Engineer: What is the starting design, and how does it sit on the target?

Analyst: It is a nanobody aimed at the RNA-binding protein Hfq from Microvirga, and the predictions give it no dependable placement. Every structure and outcome here is computed, with no binding measurements behind it.

Engineer: I'll number each chain sequentially, without an antibody scheme, and call the running best the template.

The target is: MSAQSPATIQDVFLKHLRDNKLDVTMFLVNGIKLQGQVRQFVDFTVLLVQGSGTQVVYKHAISAINPAEPI

The starting nanobody is: QVQLQESGGGLVQAGGSLRLSCAASGRTLSIKAQGWFRQAPGTEREFVAAIFRNRRPPYYADSVKGRFTISIDKAKNTVYLQMNSLKPEDTAVYYCAALTFTRRLIMIDYWGQGTQVTVSS

Folding the sequences together gives this model.
């Protein structure tokens, strides 16, 4: 599945994280904290990877993303 | 909060050039990225260009790469879109947008009101 064109500046931010393989902490609205790198994102989801683990996260479930280095 | 105001739109002949400006005011220190989107009548809003304030290379849509250049004047809190070799299909309302972080945990997109660009054949 190819990456879509960004619809918002938030999508440009996700593209930046993926393209530069930045480590992030992703905070979910339910209080769960995930760590990893953005591998891909599409209309409604983000694919987050850590080691061999992969998680699909719905964009609406994300409250914040904290990159490990300044952007 | 952040307010964005576009300017520089207008009517131009195909092959011509135009420079759009996006002046930011308010909590401008919270801005991490800015960009341009456009929407023609009867179409979805599409991405044009974006730039991060950390000196990384700008991003461009394939349809404008090589013709449009995004740049920033940090002292004036103003982002520019230089549009060269304009085509009738570039006709659209151009919107400025900004991504902000508050306490680095919240991402908020802000949008301007739009400026019309019309390219006549």

The first trial is I106L, in CDR3. What happens?

Analyst: It is predicted to be harmless, with no real gain. The substitution only moves a branch in a hydrophobic side chain, and the binder's position stays uncertain. We keep Ile106.

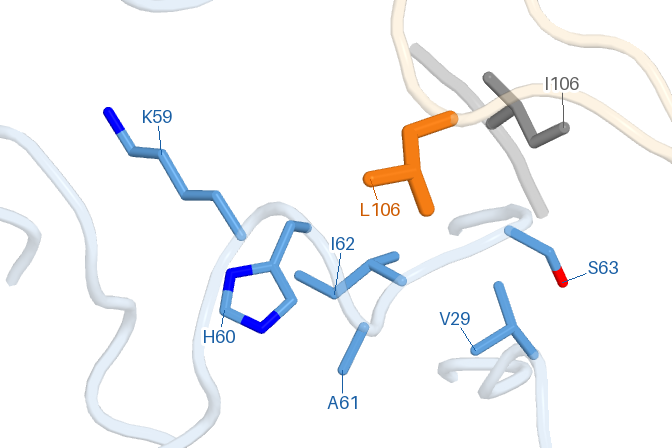
I106L near target Val29 and Lys59 to Ser63, with the old side chain gray, the new one orange and target residues blue. Each close-up shows one of several predicted models, with close polar atoms joined by dashes; the description keeps to bonds found in a majority of the models.

Engineer: What about G35R in CDR1 with Y59T in CDR2?

Analyst: The pair is predicted to be harmful. One adds bulk and charge, the other removes an aromatic ring, but without a settled pose neither can be singled out.

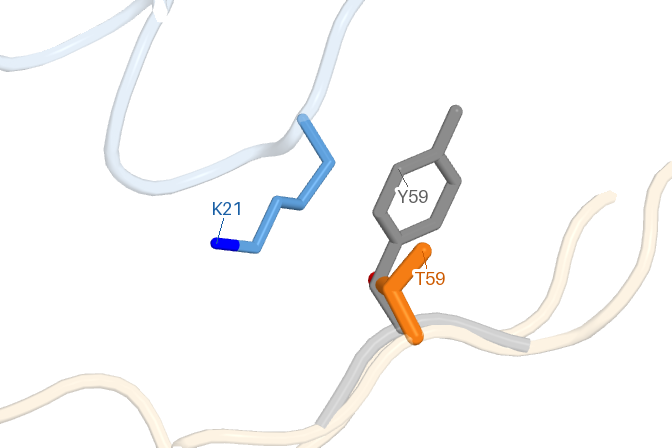
Y59T with target Lys21.

Engineer: And A97W with F101Y, both in CDR3?

Analyst: Harmful is the prediction. Both enlarge the side chain, but neither design docks convincingly, so contacts offer no explanation.

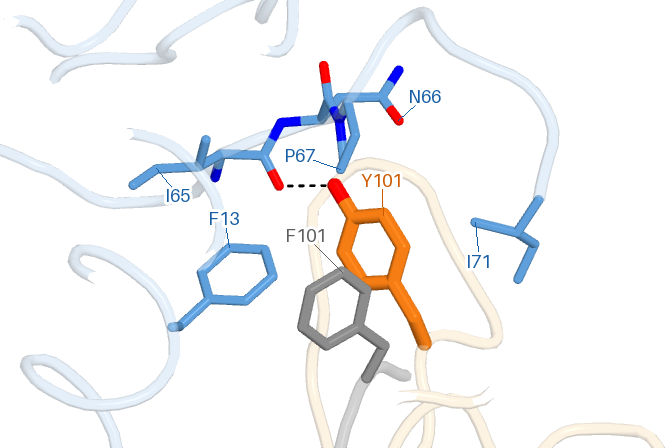
F101Y with target Phe13, Ile65, Asn66, Pro67 and Ile71.

Engineer: Suppose A97M accompanies R56A in CDR2.

Analyst: That combination is predicted to be harmful, and the pose remains unresolved. Both trials that enlarge binder Ala97 fare worse, though each includes another substitution that could be responsible.

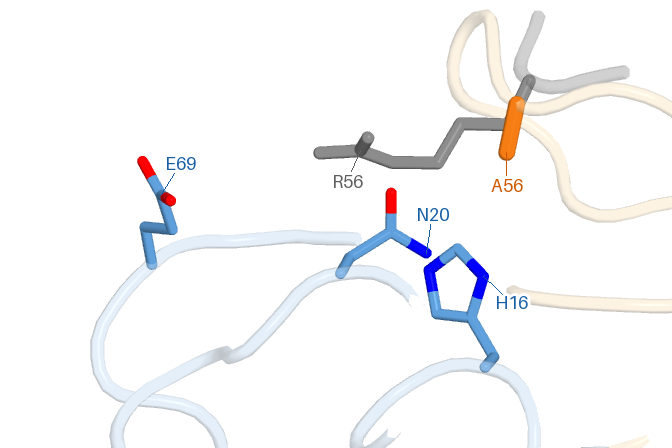
R56A with target His16, Asn20 and Glu69.

Engineer: How do R104G and L105R fare in CDR3?

Analyst: Together they are predicted to be very helpful, and this becomes the template. The binder now has a defined pose. Its Gly104 and Arg105 only graze target Val29 and Ser63, with Arg105 also brushing Ile62. Such light contacts suggest an indirect benefit, perhaps from glycine's flexibility or the relocated charge, but the two substitutions can't be separated.

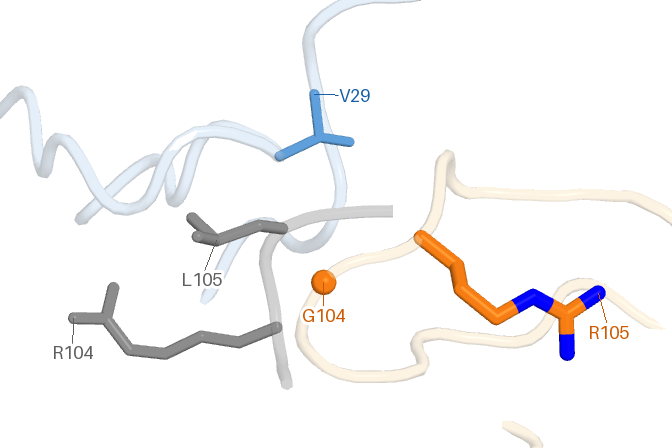
R104G and L105R with target Val29.

Engineer: What does L99V do, in the same loop?

Analyst: It is predicted to be very harmful. Binder Leu99 rests against Ile9, Gln10 and Phe13 on a target helix. Valine keeps the first two but loses Phe13, apparently for lack of reach, and framework Trp111 loses target Thr8.

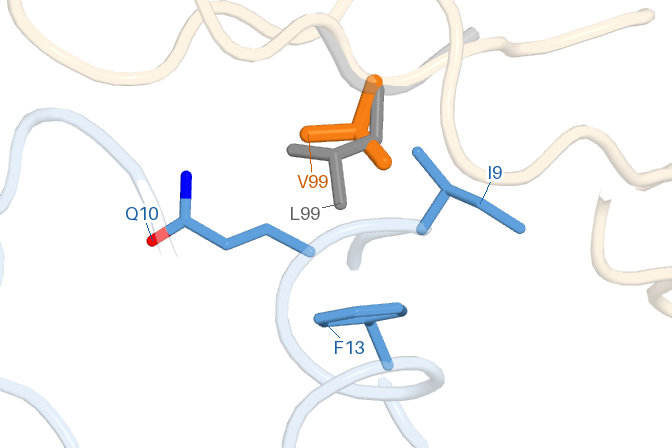
L99V with target Ile9, Gln10 and Phe13.

Engineer: Take Y59L, in CDR2.

Analyst: The prediction is strongly harmful. Binder Tyr59 lies against target Val12 and His16 and hydrogen-bonds to the histidine. Leucine, with no ring or hydroxyl, merely skims Val12. Elsewhere, binder Ala33 gains target Ile9, but Ala50 leaves target Val12 and Asp109 loses a hydrogen bond to the target backbone.

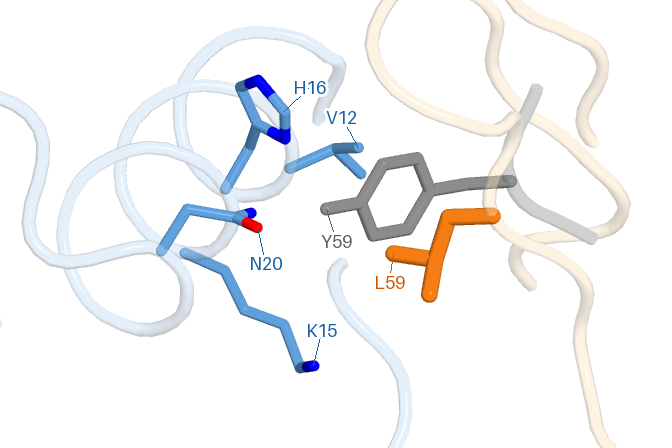
Y59L with target Val12, Lys15, His16 and Asn20.

Engineer: And F52Y, also in CDR2?

Analyst: This is predicted to be very harmful. Binder Phe52 nestles against target Val12, Phe13 and His16, whereas the tyrosine variant has no reliable pose. The added hydroxyl may lack room or a polar partner in that largely hydrophobic spot.

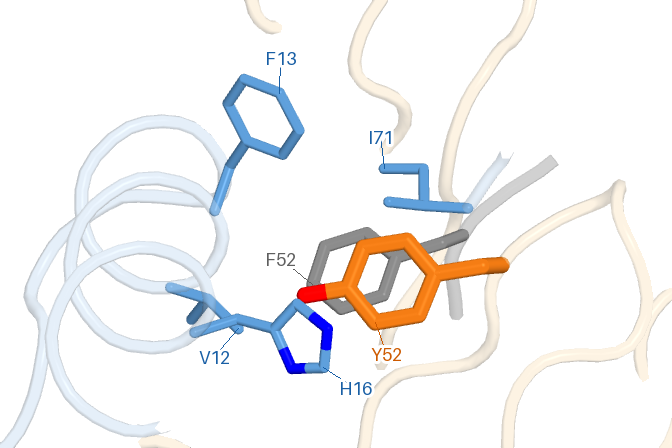
F52Y with target Val12, Phe13, His16 and Ile71.

Engineer: What about Y59Q?

Analyst: Glutamine is predicted to be severely harmful. Although polar, it loses the hydrogen bond and only brushes target Val12 and His16. The shifts seen with leucine recur, and a new bond from binder Phe47's backbone to target Ser5 doesn't compensate. The site seems to need tyrosine's ring and hydroxyl together.

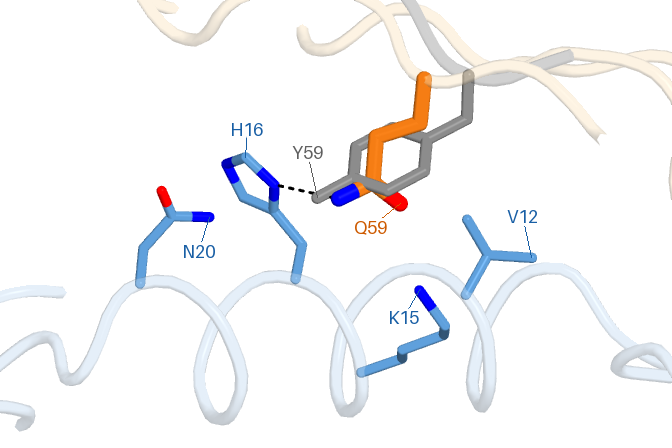
Y59Q with target Val12, Lys15, His16 and Asn20.

Engineer: How does F101R turn out?

Analyst: It is predicted to be very harmful. Binder Phe101 covers target Phe13, Ala64 and Ile65, where helix meets strand. With arginine the placement becomes uncertain, plausibly because a charge suits that nonpolar patch poorly.

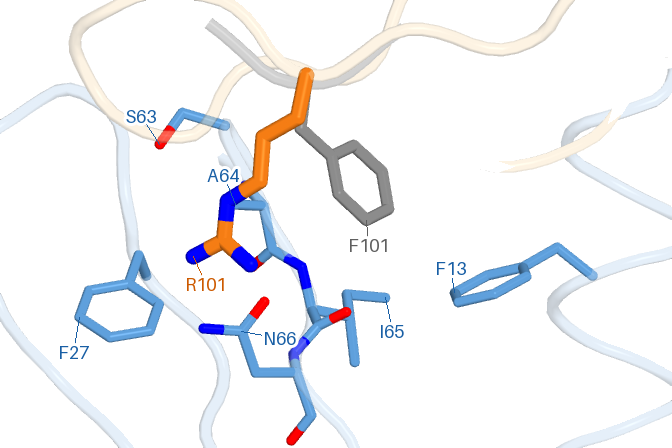
F101R with target Phe13, Phe27 and Ser63 to Asn66.

Engineer: Does R105H matter?

Analyst: It should be harmless, by the predictions. Histidine grazes target Val29, Ile62 and Ser63 just as arginine does, and binder Met107 picks up Ser63. Arginine's charge therefore looks dispensable, though Arg105 stays in the template.

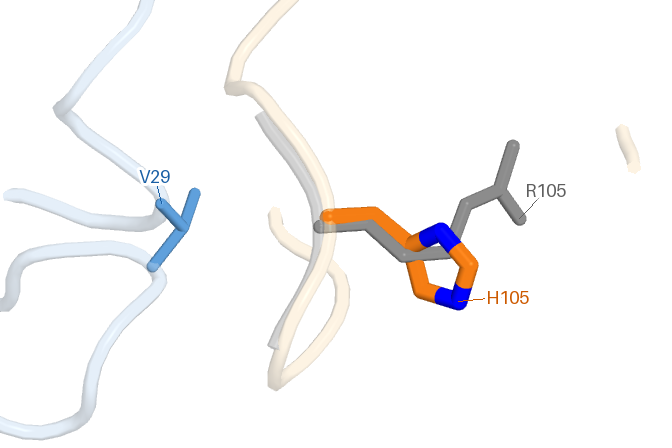
R105H with target Val29.

Engineer: What comes of N54R, in CDR2?

Analyst: That is predicted to be helpful, and it joins the template. Asparagine touches only Ile71, the target's last residue. Arginine also lies against Pro70, and its backbone hydrogen-bonds to Ile71's backbone, while binder Met107 gains target Phe13. With no salt bridge from Arg54, its length may matter more than its charge.

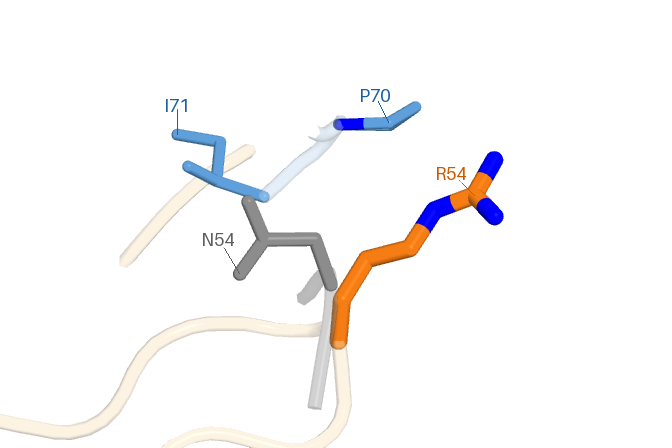
N54R with target Pro70 and Ile71.

Engineer: Next is D109I, in CDR3.

Analyst: The predicted effect is very harmful. Binder Asp109 sits against target Thr8 and Ile9 and hydrogen-bonds to the backbone of Ile9 and Gln10. It probably caps the start of that helix, where backbone NH groups need acceptors. Isoleucine's side chain has none, and the pose becomes unreliable.

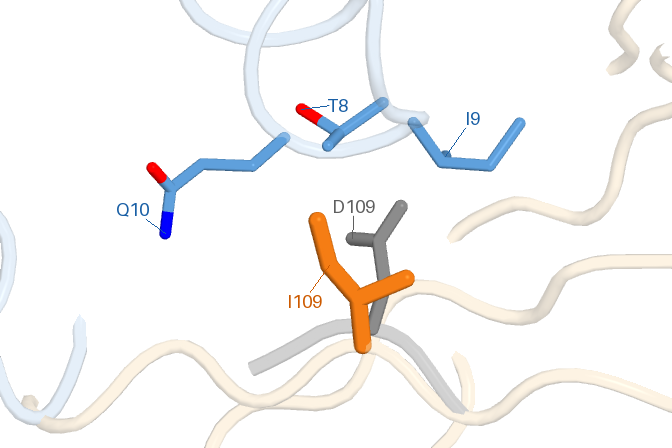
D109I with target Thr8, Ile9 and Gln10.

Engineer: And D109L?

Analyst: Leucine is likewise predicted to be very harmful, again leaving no clear pose. Its shape is closer to aspartate's, which suggests that the missing hydrogen bonds are the problem.

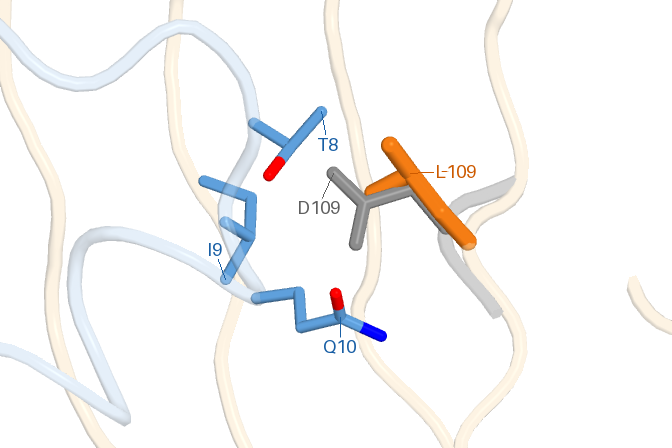
D109L with target Thr8, Ile9 and Gln10.

Engineer: What of Q34L in CDR1 with R56L in CDR2?

Analyst: Jointly they are predicted to be very harmful. Binder position 34 skims target Ile9 either way. Arg56 forms a salt bridge with target Glu69 and hydrogen-bonds to the backbone of Glu69 and Pro70, whereas Leu56 settles against target Phe13, His16, Leu22 and Pro67. Its neighbours gain contacts too, but binder Ala50 and Phe52 lose target Val12, and Phe52 loses Ile71. The new packing may displace CDR2, though neither substitution is isolated.

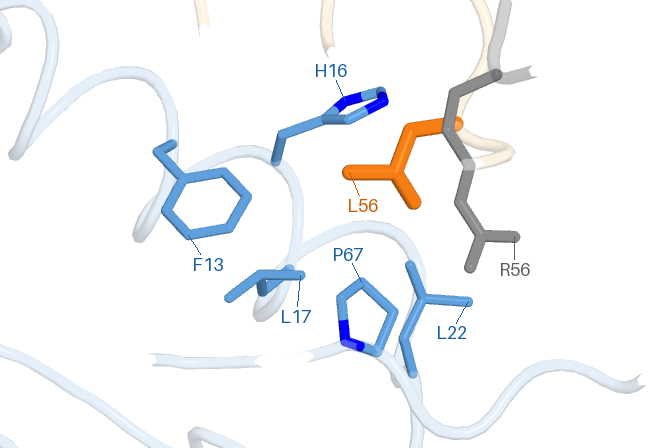
R56L with target Phe13, His16, Leu17, Leu22 and Pro67.

Engineer: How about L99W?

Analyst: Tryptophan is predicted to be highly harmful. Leucine's packing on target Ile9, Gln10 and Phe13 gives way to an uncertain pose. With valine apparently too short and tryptophan presumably too bulky, this site looks selective for size.

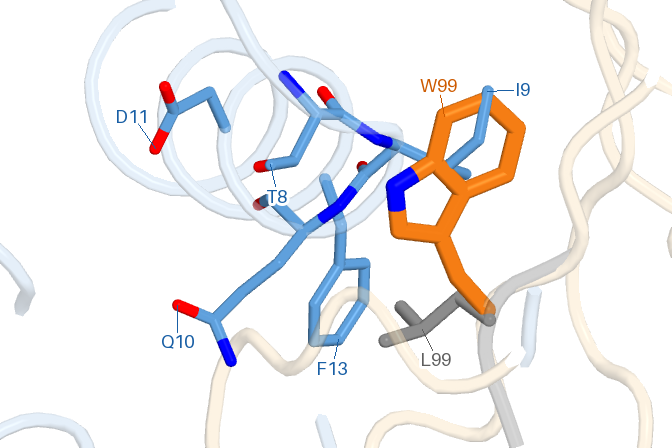
L99W with target Thr8 to Asp11 and Phe13.

Engineer: What does R56K do?

Analyst: It is predicted to be harmless. Lysine gives up the salt bridge to target Glu69 and the backbone hydrogen bonds, only grazing Pro70, so those interactions seem to contribute little. The template retains Arg56.

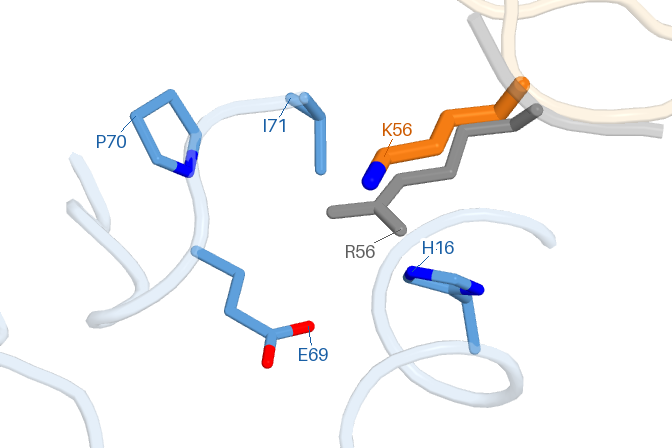
R56K with target His16, Glu69, Pro70 and Ile71.

Engineer: And F101L with M107E, in CDR3?

Analyst: These are predicted to be very harmful together. Leucine trades phenylalanine's packing for a faint touch on target Ala64. Binder Met107 lies across target Gln10, Phe13, Ile62, Ser63 and Ile65, and its backbone hydrogen-bonds to Gln10 and Ile62. Glutamate holds no lasting contact, and binder Ile106 loses target His60. Both substitutions plausibly reduce hydrophobic coverage, but their shares are unknown.

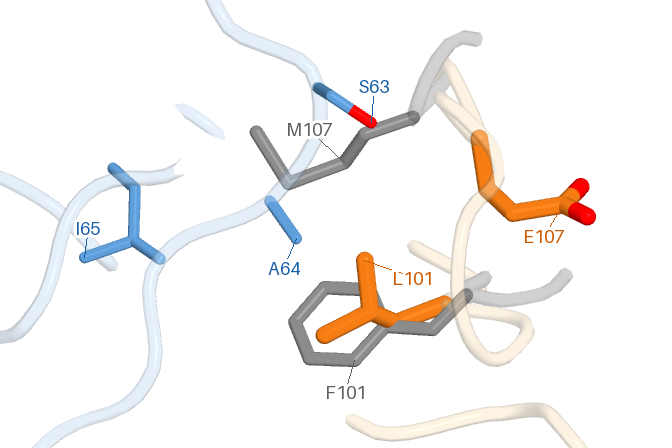
F101L and M107E with target Ser63, Ala64 and Ile65.

Engineer: What happens with P57S, in CDR2?

Analyst: It is predicted to be helpful and is carried forward. Neither proline nor serine contacts the target consistently. The backbone bond to target Ile71 passes from binder Arg54 to Arg55, which also packs there, while binder Arg56 loses its salt bridge and Thr102 its bond to target Ser63. Removing proline's constraint may let the loop sit better, but the contacts alone don't explain the gain.

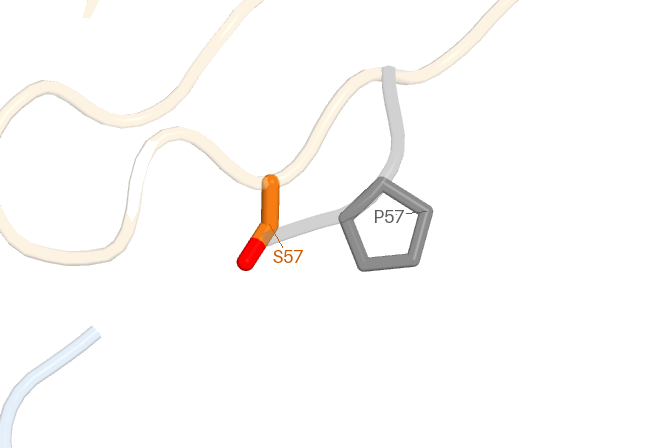
P57S, with no target residue close enough to be drawn.

Engineer: Which design is best overall?

Analyst: The one combining N54R, P57S, R104G and L105R. It is predicted to be far better than the start, with a confidently modelled interface.

Its sequence is: QVQLQESGGGLVQAGGSLRLSCAASGRTLSIKAQGWFRQAPGTEREFVAAIFRRRRSPYYADSVKGRFTISIDKAKNTVYLQMNSLKPEDTAVYYCAALTFTRGRIMIDYWGQGTQVTVSS

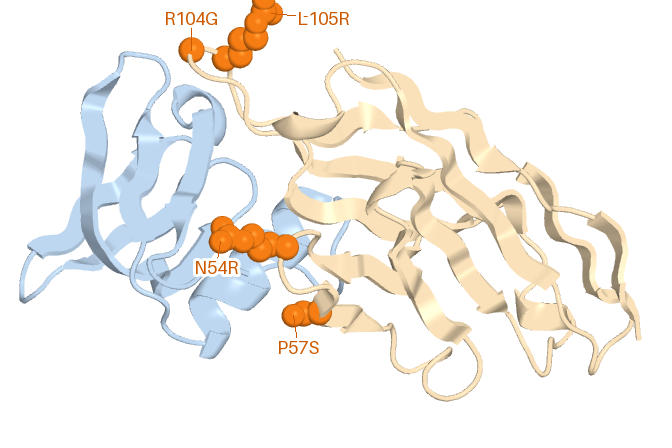
The final complex, with the target pale blue, the binder pale orange and side chains that differ from the start as orange spheres.

Engineer: So what does this target want from a binder?

Analyst: The predictions favor hydrophobic coverage of its helix at Ile9, Val12 and Phe13, extending to the strand at Ala64 and Ile65. On the binder, that means a mid-sized leucine at 99, phenylalanines at 52 and 101, and probably methionine at 107, with framework Phe37, Phe47 and Trp111 covering the helix's start and the loop before it.

They also favor two polar anchors on the binder: Asp109 for the backbone of target Ile9 and Gln10, and Tyr59 for target His16. Long side chains at binder positions 54 and 55 meet the target's tail, while 105 tolerates histidine and 56 lysine. Gly104 and Ser57 belong to the favored loops despite little direct contact.

The changes to avoid, on these predictions, are resizing Leu99, adding a hydroxyl to Phe52, putting charge on the hydrophobic patch and replacing either polar anchor.